Side-chain swaps in a minibinder against a bacterial DUF2750 protein

The target was a bacterial DUF2750 domain-containing protein, or possibly one domain of it: MSYKAYPFFRDILINECIYFASKNKKLVRLNYKSEAYVGVWTEESVAVSFLTSRDIPFDKVVKMDVDRFATYELDELFDEQDHIIMNQTMEEEGHLLNVVAVTQEVMTELDKIRIKEFVQDVAKYDEVYGLTKKGSKQFILISENDSDEKKPHIMPVWSIKNRALKVRDEDFEECDLITIEGSVFGEWLDELRDDHKAVAIDLKTGVVGTIVSAQKLSNELTF

The starting design was a 64-residue minibinder: RRRFRFRFFFRLKNAKIIDESDEDEDGNSTVVVVVDDPGGEEVIIIIIFKNWEGWLERREERRR

Co-folded model of the target and the binder:
Amino acid sequence: MSYKAYPFFRDILINECIYFASKNKKLVRLNYKSEAYVGVWTEESVAVSFLTSRDIPFDKVVKMDVDRFATYELDELFDEQDHIIMNQTMEEEGHLLNVVAVTQEVMTELDKIRIKEFVQDVAKYDEVYGLTKKGSKQFILISENDSDEKKPHIMPVWSIKNRALKVRDEDFEECDLITIEGSVFGEWLDELRDDHKAVAIDLKTGVVGTIVSAQKLSNELTF
Amino acid sequence: RRRFRFRFFFRLKNAKIIDESDEDEDGNSTVVVVVDDPGGEEVIIIIIFKNWEGWLERREERRR
């Protein structure tokens, strides 16, 4: 049995967000079997209803984008052994989860879904969007300067034009948008694969999202 | 200890260029920039400009 069978897991994959309650700038903790854990919900109304019915004090329910949580907030808020209580209600005790482990499983599955959707969109519309240096035919690739890992160069691409424009305007404003024919993109992936590069697909603003090796993405496009 | 994603930089428009290369023989170049991250540390990002036009020419040669 894995987390994938639970309704909360599917809800996170669809909504791409989770909810916490805060009081005095601290996360509200709930009782579960004589211990206190940070409460997490997949719906705002469920959190509010539970907290008010139990007269649990809170200032607000905080919506957290799942990519931002995994990327920035998880390590700031939790240690590796920490647990959360998911979807506690008046009717259900909820699920006690290791927060790092459940987040890893969610993001792994979300990456699979996003890769599949990207591949489907490219097959259907035969268009991929990328970024070039302004006034040139030079694609943008990015990398963190981290010599410890020799991190791959990553080419950001989108299957949806409006997503690309939003990120370009906010994070890459000195770049031009270029449209790549899907078949040409497939051939470009062979170049990226041979150079051990990766691709970031449909990134959100703040440059967060799914990264996939050129080899894996190329394999997915051919099937 | 970032578990899931490569480190992202916020708002490259505020980045300070600290190194630039000339174009190489294939028409590729790099820019090294510094950006601030949410933790208050400076992050070094490498931006690579990869020659698309040259690649298209090599693609046409391979298809002949």

The site centred on the target strand from Gln138 to Glu144. Around it lay hydrophobic side chains such as Val184, Trp188 and Ile211, and acidic ones such as Asp171, Glu191 and Asp195. All structures, and all verdicts on whether binding rose, fell or held steady, were computed rather than measured. Each trial modified the best design so far, called the parent, and only improvements were carried forward.

Trial 1 made p.Ile47Met in the binder's third strand and p.Trp52Met in its helix. The starting design could not be placed reliably on the target, so neither old residue had known partners. Predicted binding was essentially unchanged. The placement stayed uncertain, leaving no contacts to interpret.

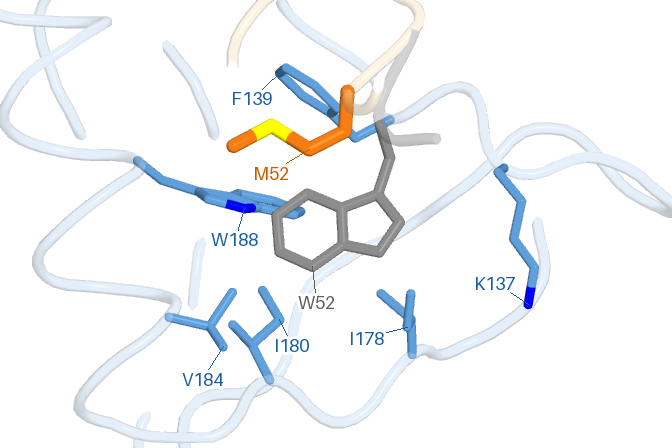
The p.Trp52Met swap, old side chain in gray and new in orange, with target residues including Phe139, Val184 and Trp188 in blue. Throughout, dashed lines are the polar contacts of just the one model drawn; only those that persist from model to model count as bonds in the text.

Trial 2 put p.Gly27His in a loop and p.Phe49Asn in the third strand of the same unplaced parent. Predicted binding was reduced. Asparagine generally suits strands poorly, but without a dependable pose the cause remained open.

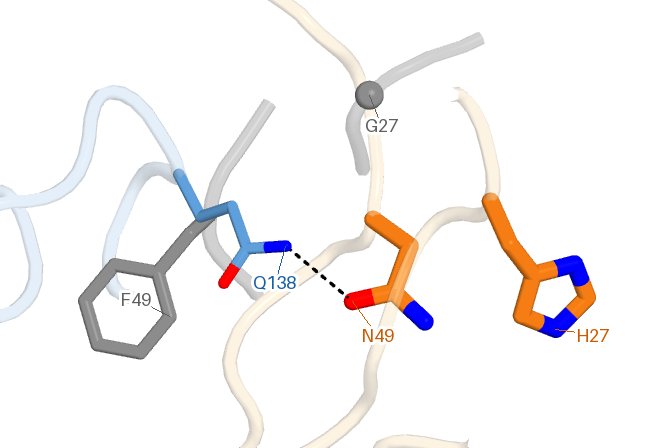
The p.Phe49Asn and p.Gly27His swaps with target Gln138, the old binder overlaid on the new pose.

Trial 3 combined the loop swap p.Gly39Tyr with p.Trp52Tyr, again with no known prior contacts. Predicted binding improved greatly, and this design became the parent. In the now defined pose, Tyr39 rested on target Tyr72. Tyr52 made a backbone hydrogen bond with target Lys137 and nestled among that residue, Phe139, Ile178, Val184 and Trp188. Tyrosine may have fitted this largely hydrophobic pocket better than bulkier tryptophan or flexible methionine, though either swap could have contributed.

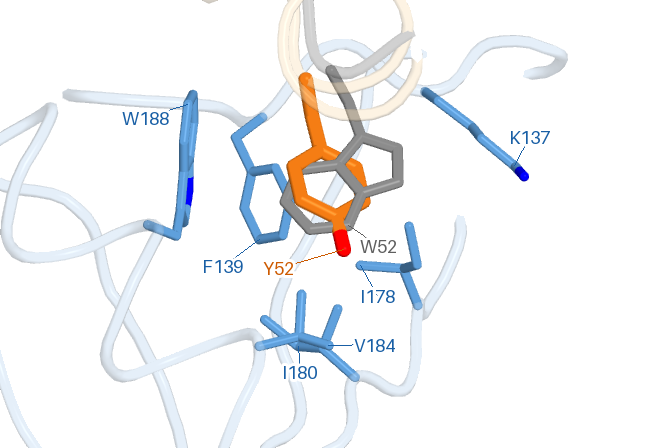
The p.Trp52Tyr swap with target Lys137, Phe139, Ile178, Val184 and Trp188.

Trial 4 paired p.Arg5Val, at a loop residue with no lasting partner, with p.Ile47Ser, where isoleucine lay against target Ile140. Predicted binding was sharply reduced, and the pose became uncertain again. A small polar serine plausibly weakened both the strand and its hydrophobic contact, although losing Arg5 may also have mattered.

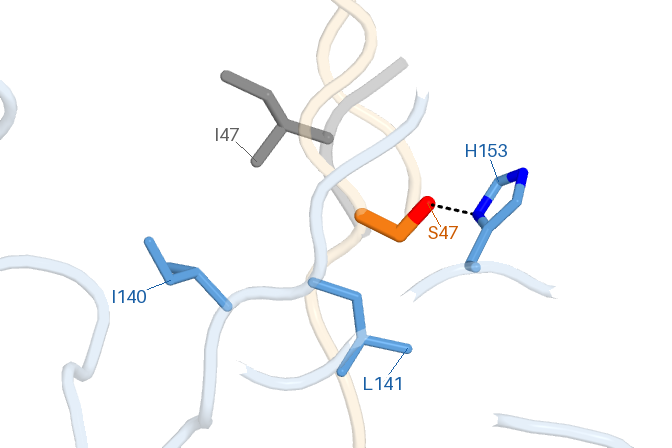
The p.Ile47Ser swap with target Ile140, Leu141 and His153.

Trial 5 made p.Phe6Tyr, at a loop residue touching target Ile142 and Ile154, and p.Tyr39Gly, removing the ring that met target Tyr72. Predicted binding stayed about level, so the parent was kept. Tyr6 contacted target Pro152, Ile154 and Ile211, while binder Arg7 took over at Tyr72. Tyr39 thus seemed dispensable here, which pointed to Tyr52 in trial 3 without isolating it.

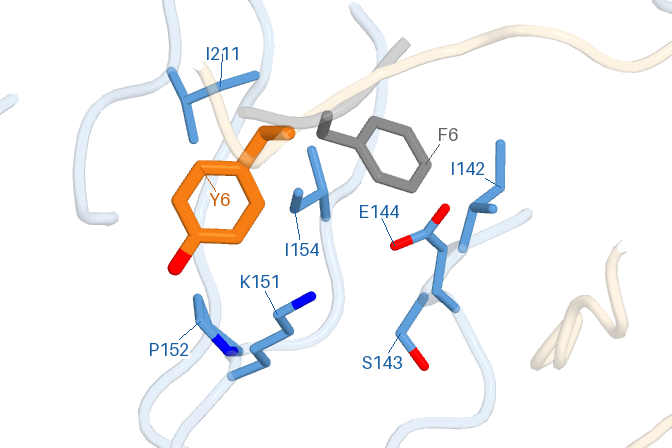
The p.Phe6Tyr swap with target Ile142, Pro152, Ile154 and Ile211.

In trial 6, p.Phe6Asn replaced the same phenylalanine, and p.Gly27Gln replaced a glycine whose backbone bonded to target Gln138. The pair reduced predicted binding. Gln27 kept that hydrogen bond, but Asn6 found no stable partner and binder Tyr52 lost target Val184. Removing a hydrophobic ring from the loop was the likeliest cost.

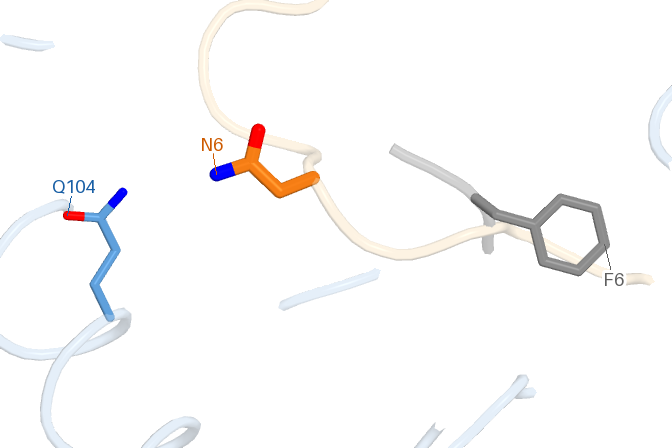
The p.Phe6Asn swap with target Gln104, the old binder superimposed on the new pose.

Trial 7 made p.Ile48Thr and p.Lys50Arg in the third strand, where the backbone paired with target Leu141 and Phe139. Ile48 had touched target His153, while Lys50 lay across Leu141, Trp188 and Leu192 and formed a salt bridge with Asp195. Predicted binding was reduced. The pairing and salt bridge survived, and Thr48 hydrogen-bonded to His153, but Arg50 lost Leu192. The polar gain apparently did not repay the lost packing.

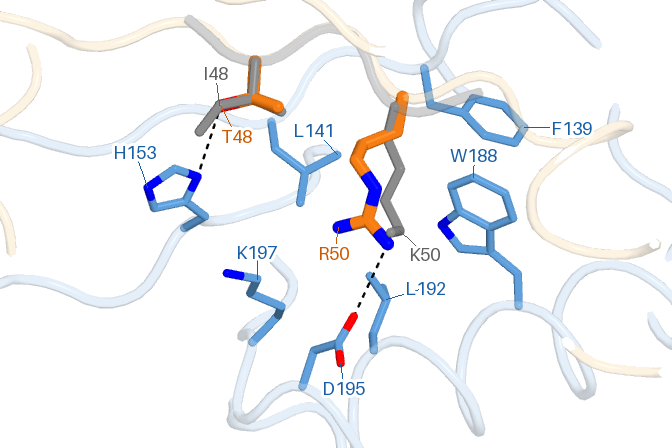
The p.Lys50Arg and p.Ile48Thr swaps with target Leu141, His153, Trp188, Leu192 and Asp195.

Trial 8 joined p.Phe10Leu, at a loop contact with target Phe172, to p.Glu53Tyr, at a helix residue backbone-bonded to target Lys137. The result was reduced predicted binding. Leu10 still reached Phe172, and Tyr53 touched Lys137 without the hydrogen bond. Either that missing bond or the loss of ring-to-ring packing could have been responsible.

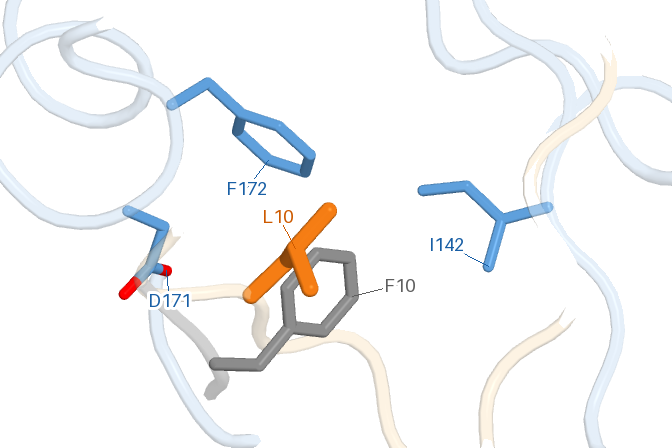
The p.Phe10Leu swap with target Ile142, Asp171 and Phe172.

Trial 9 introduced p.Phe9Tyr in the loop and p.Ile45Leu in the third strand. Phe9 had only grazed target Gly206, and Ile45 had brushed Ile142, Ser143 and Glu144. Predicted binding improved, and both swaps were kept. Tyr9 made only faint contacts, but Leu45 settled against Ile142 and Glu144, and binder Val43 and Ile46 gained target Glu144 and His153, respectively. A better-seated strand was a plausible reason, though Tyr9 may have shared the credit.

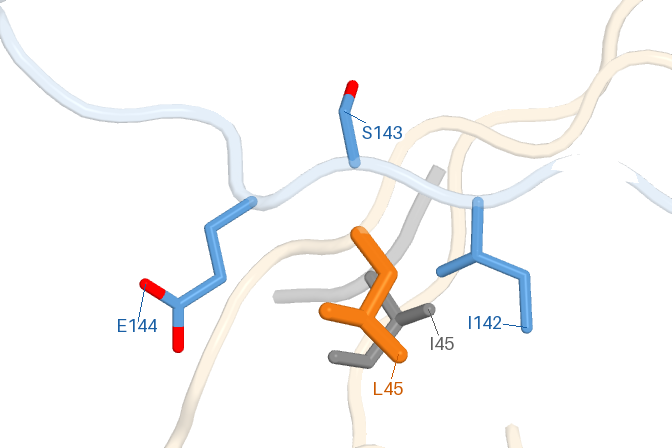
The p.Ile45Leu swap with target Ile142, Ser143 and Glu144.

Trial 10 combined p.Phe8Arg, at a loop residue lying on target Ile154 and Ile211, with p.Lys50Val, at the lysine bridging to target Asp195. Predicted binding was greatly reduced. Arg8 met target Glu144 instead of the isoleucines, Val50 lost Leu192 and Asp195, and binder Glu53 lost its backbone bond to Lys137. Valine lacks lysine's reach and charge, so that swap probably hurt, as may the charge placed at position 8.

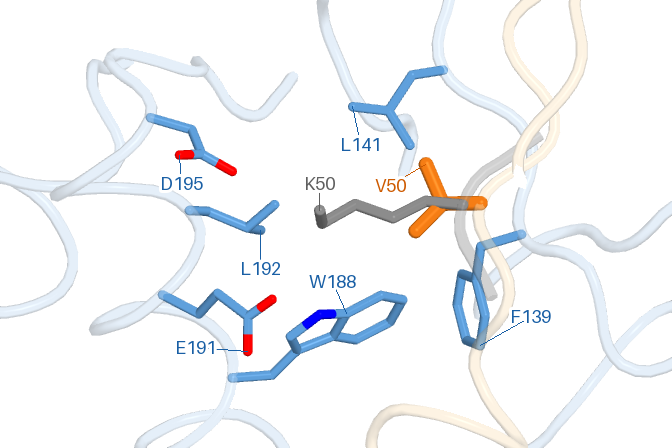
The p.Lys50Val swap with target Leu141, Trp188, Leu192 and Asp195.

Trial 11 made p.Tyr9Phe, where tyrosine skimmed target Thr71 and Val207, and p.Arg63Met, where the helix end grazed target Glu187. These swaps reduced predicted binding. Met63 had no stable partner, yet Phe9 pressed against target Thr71 and Tyr72 and gained a backbone hydrogen bond to the latter. The contacts did not explain the loss.

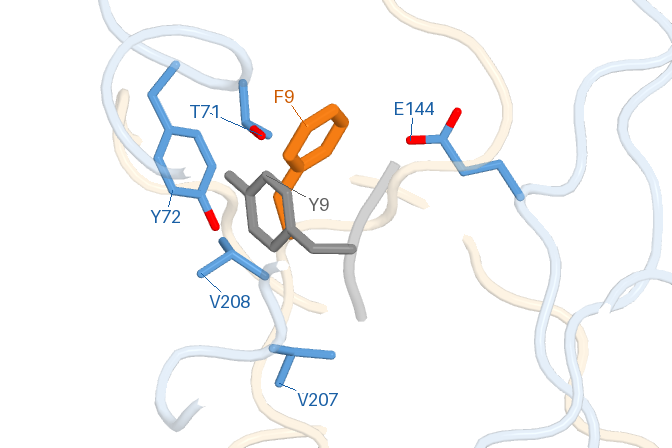
The p.Tyr9Phe swap with target Thr71, Tyr72 and Val207.

Trial 12 replaced the same tyrosine through p.Tyr9Ser and added p.Lys13Tyr, at a loop residue backbone-paired with target Asp171. Predicted binding was reduced. Tyr13 traded that pairing for contact with target Glu173 and Glu174, Ser9 scarcely reached Asp171, and binder Phe8 and Phe10 lost hydrophobic contacts. The swaps seemed to have unseated this stretch of loop.

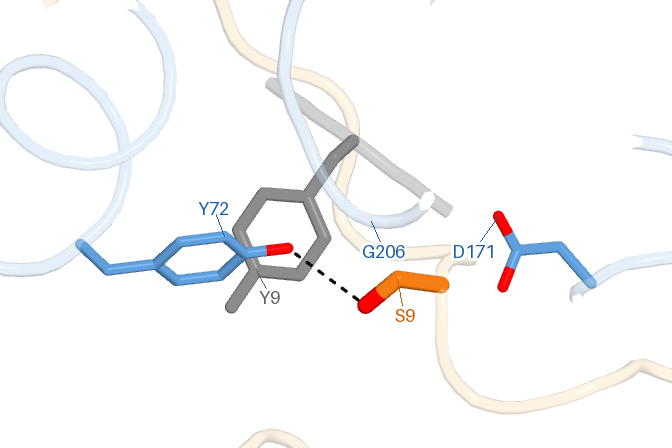
The p.Tyr9Ser swap with target Tyr72, Asp171 and Gly206, the old binder overlaid on the new pose.

Trial 13 paired p.Phe4Arg, at a loop residue touching target Leu74 and Val100, with p.Ile48Leu, at the strand contact with target His153. Predicted binding improved, giving a new parent. Arg4 held no lasting contact, whereas Leu48 kept His153 and added side-chain packing on its backbone partner, target Leu141. Leucine branches farther from the backbone than isoleucine and may have fitted better, but its effect was not isolated.

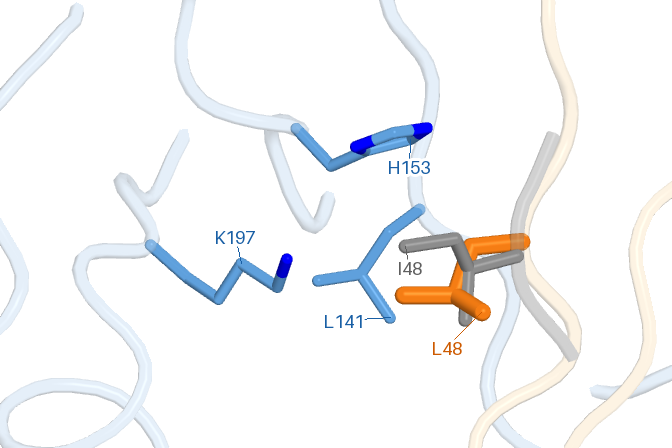
The p.Ile48Leu swap with target Leu141, His153 and Lys197.

In trial 14, p.Leu48Arg replaced that leucine, and p.Leu12Val changed a loop residue that touched target Phe172 and backbone-bonded to Asp171. A large reduction in predicted binding followed, and no reliable pose remained. A charge beside target Leu141, a shorter side chain at Phe172, or both could have disrupted the fit.

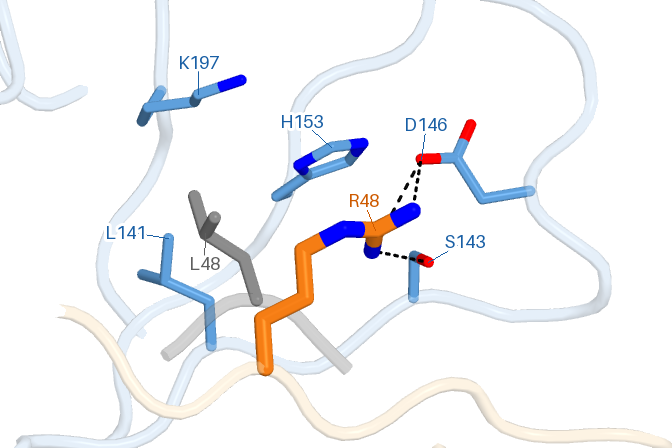
The p.Leu48Arg swap with target Leu141, Asp146, His153 and Lys197.

Trial 15 tried p.Leu48Met, again opposite target Leu141 and His153, with p.Arg59Val, at a helix arginine salt-bridged to target Glu187. Predicted binding was strongly reduced. Met48 kept its backbone bond but stopped packing against Leu141, and Val59 touched target Val184 instead of Glu187. Binder Lys50, Tyr52 and Glu53 also lost contacts, suggesting a helix shift that a new bridge from Arg58 to target Glu191 could not offset.

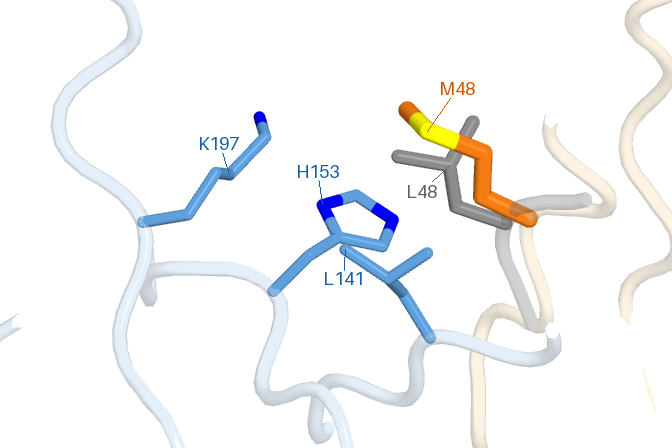
The p.Leu48Met swap with target Leu141, His153 and Lys197.

Trial 16 made p.Arg2Tyr, at a loop residue without a regular partner, and p.Ile47Phe, where isoleucine now touched target Ile142. Predicted binding was reduced. Tyr2 stayed unengaged, and Phe47 reached target Ile140 as well as Ile142. Binder Phe6, however, left target Ala70, Leu74 and Thr103 for Ile154 and Ile211, so a loop rearrangement may have outweighed the local gain.

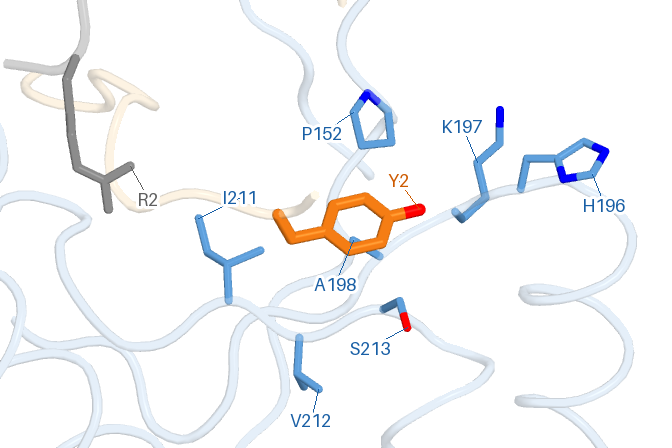
The p.Arg2Tyr swap with target Pro152, Lys197 and Ile211, the old binder superimposed on the new pose.

Trial 17 combined p.Phe8Pro, where the ring lay on target Ile154, with p.Val32Thr, at a second-strand residue with no persistent target contact. The pair improved predicted binding and was carried forward. Thr32 remained unengaged, while Pro8 sat against target Glu144 and Ile211. Binder Arg7 gained a salt bridge to target Asp111 and a hydrogen bond to the Gly209 backbone, and Tyr9 reached target Tyr72. Proline may have stiffened the loop in a shape that presented its neighbours well, though Thr32 could have helped the fold.

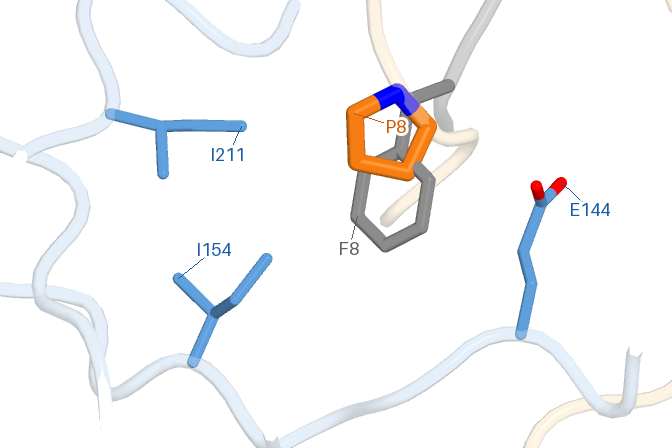
The p.Phe8Pro swap with target Glu144, Ile154 and Ile211.

Trial 18 paired p.Arg4Trp, where arginine just brushed target Asp75, with p.Lys50Val, where lysine now bridged to target Glu191 as well as Asp195. Predicted binding was greatly reduced. Trp4 spread over target Leu74, Asp75, Glu80 and Val100, but Val50 lost the salt bridges and Leu192. Together with trial 10, this made the missing lysine the likely cause, although it was never swapped alone.

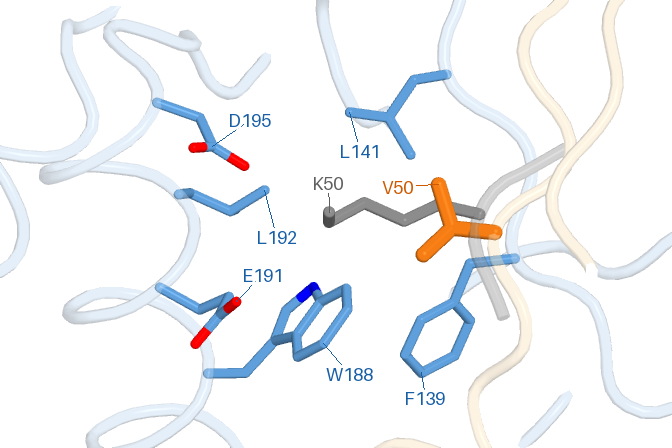
The p.Lys50Val swap with target Trp188, Glu191, Leu192 and Asp195.

The best design overall came from trial 17, with a confidently modelled interface and predicted binding far above that of the start: RRRRRFRPYFRLKNAKIIDESDEDEDGNSTVTVVVDDPYGEEVILIILFKNYEGWLERREERRR

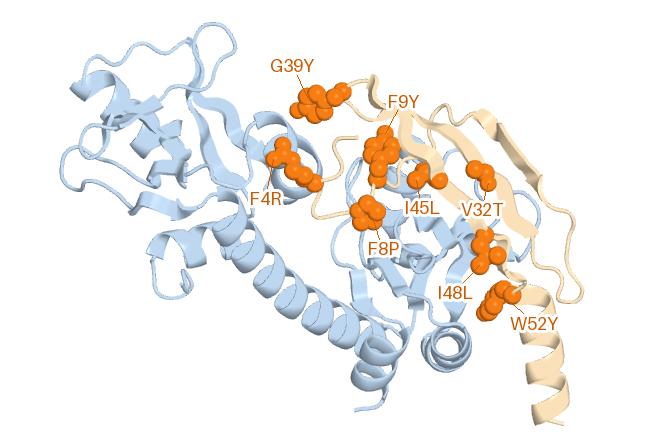
The final complex, with the target in pale blue, the binder in pale orange and side chains that differ from the start as orange spheres.

The predictions favored a binder strand paired, backbone to backbone, with the target from Phe139 to Asn145. Its preferred side chains were mid-sized and hydrophobic: Leu45 against target Ile142 and Glu144, isoleucine at 47, and Leu48 against target Leu141 and His153. At position 50 they favored lysine, whose long chain crossed target Trp188 and Leu192 to bring its charge to Glu191 and Asp195.

In the binder helix, they favored Tyr52 in the pocket of target Phe139, Ile178, Val184 and Trp188, with Glu53 backbone-bonded to target Lys137 and Arg59 facing target Glu187. In the loop, the best model had aromatic rings at 6, 9 and 10, proline at 8, Arg7 opposite target Asp111, and backbone bonds from Leu12 and Lys13 to target Asp171.

Because swaps came in pairs, these preferences remained inferences. The predictions disfavored designs with serine or phenylalanine at 47, threonine, arginine or methionine at 48, small polar residues in place of the loop's rings, or valine where Lys50 and Arg59 reached the target's acidic side chains.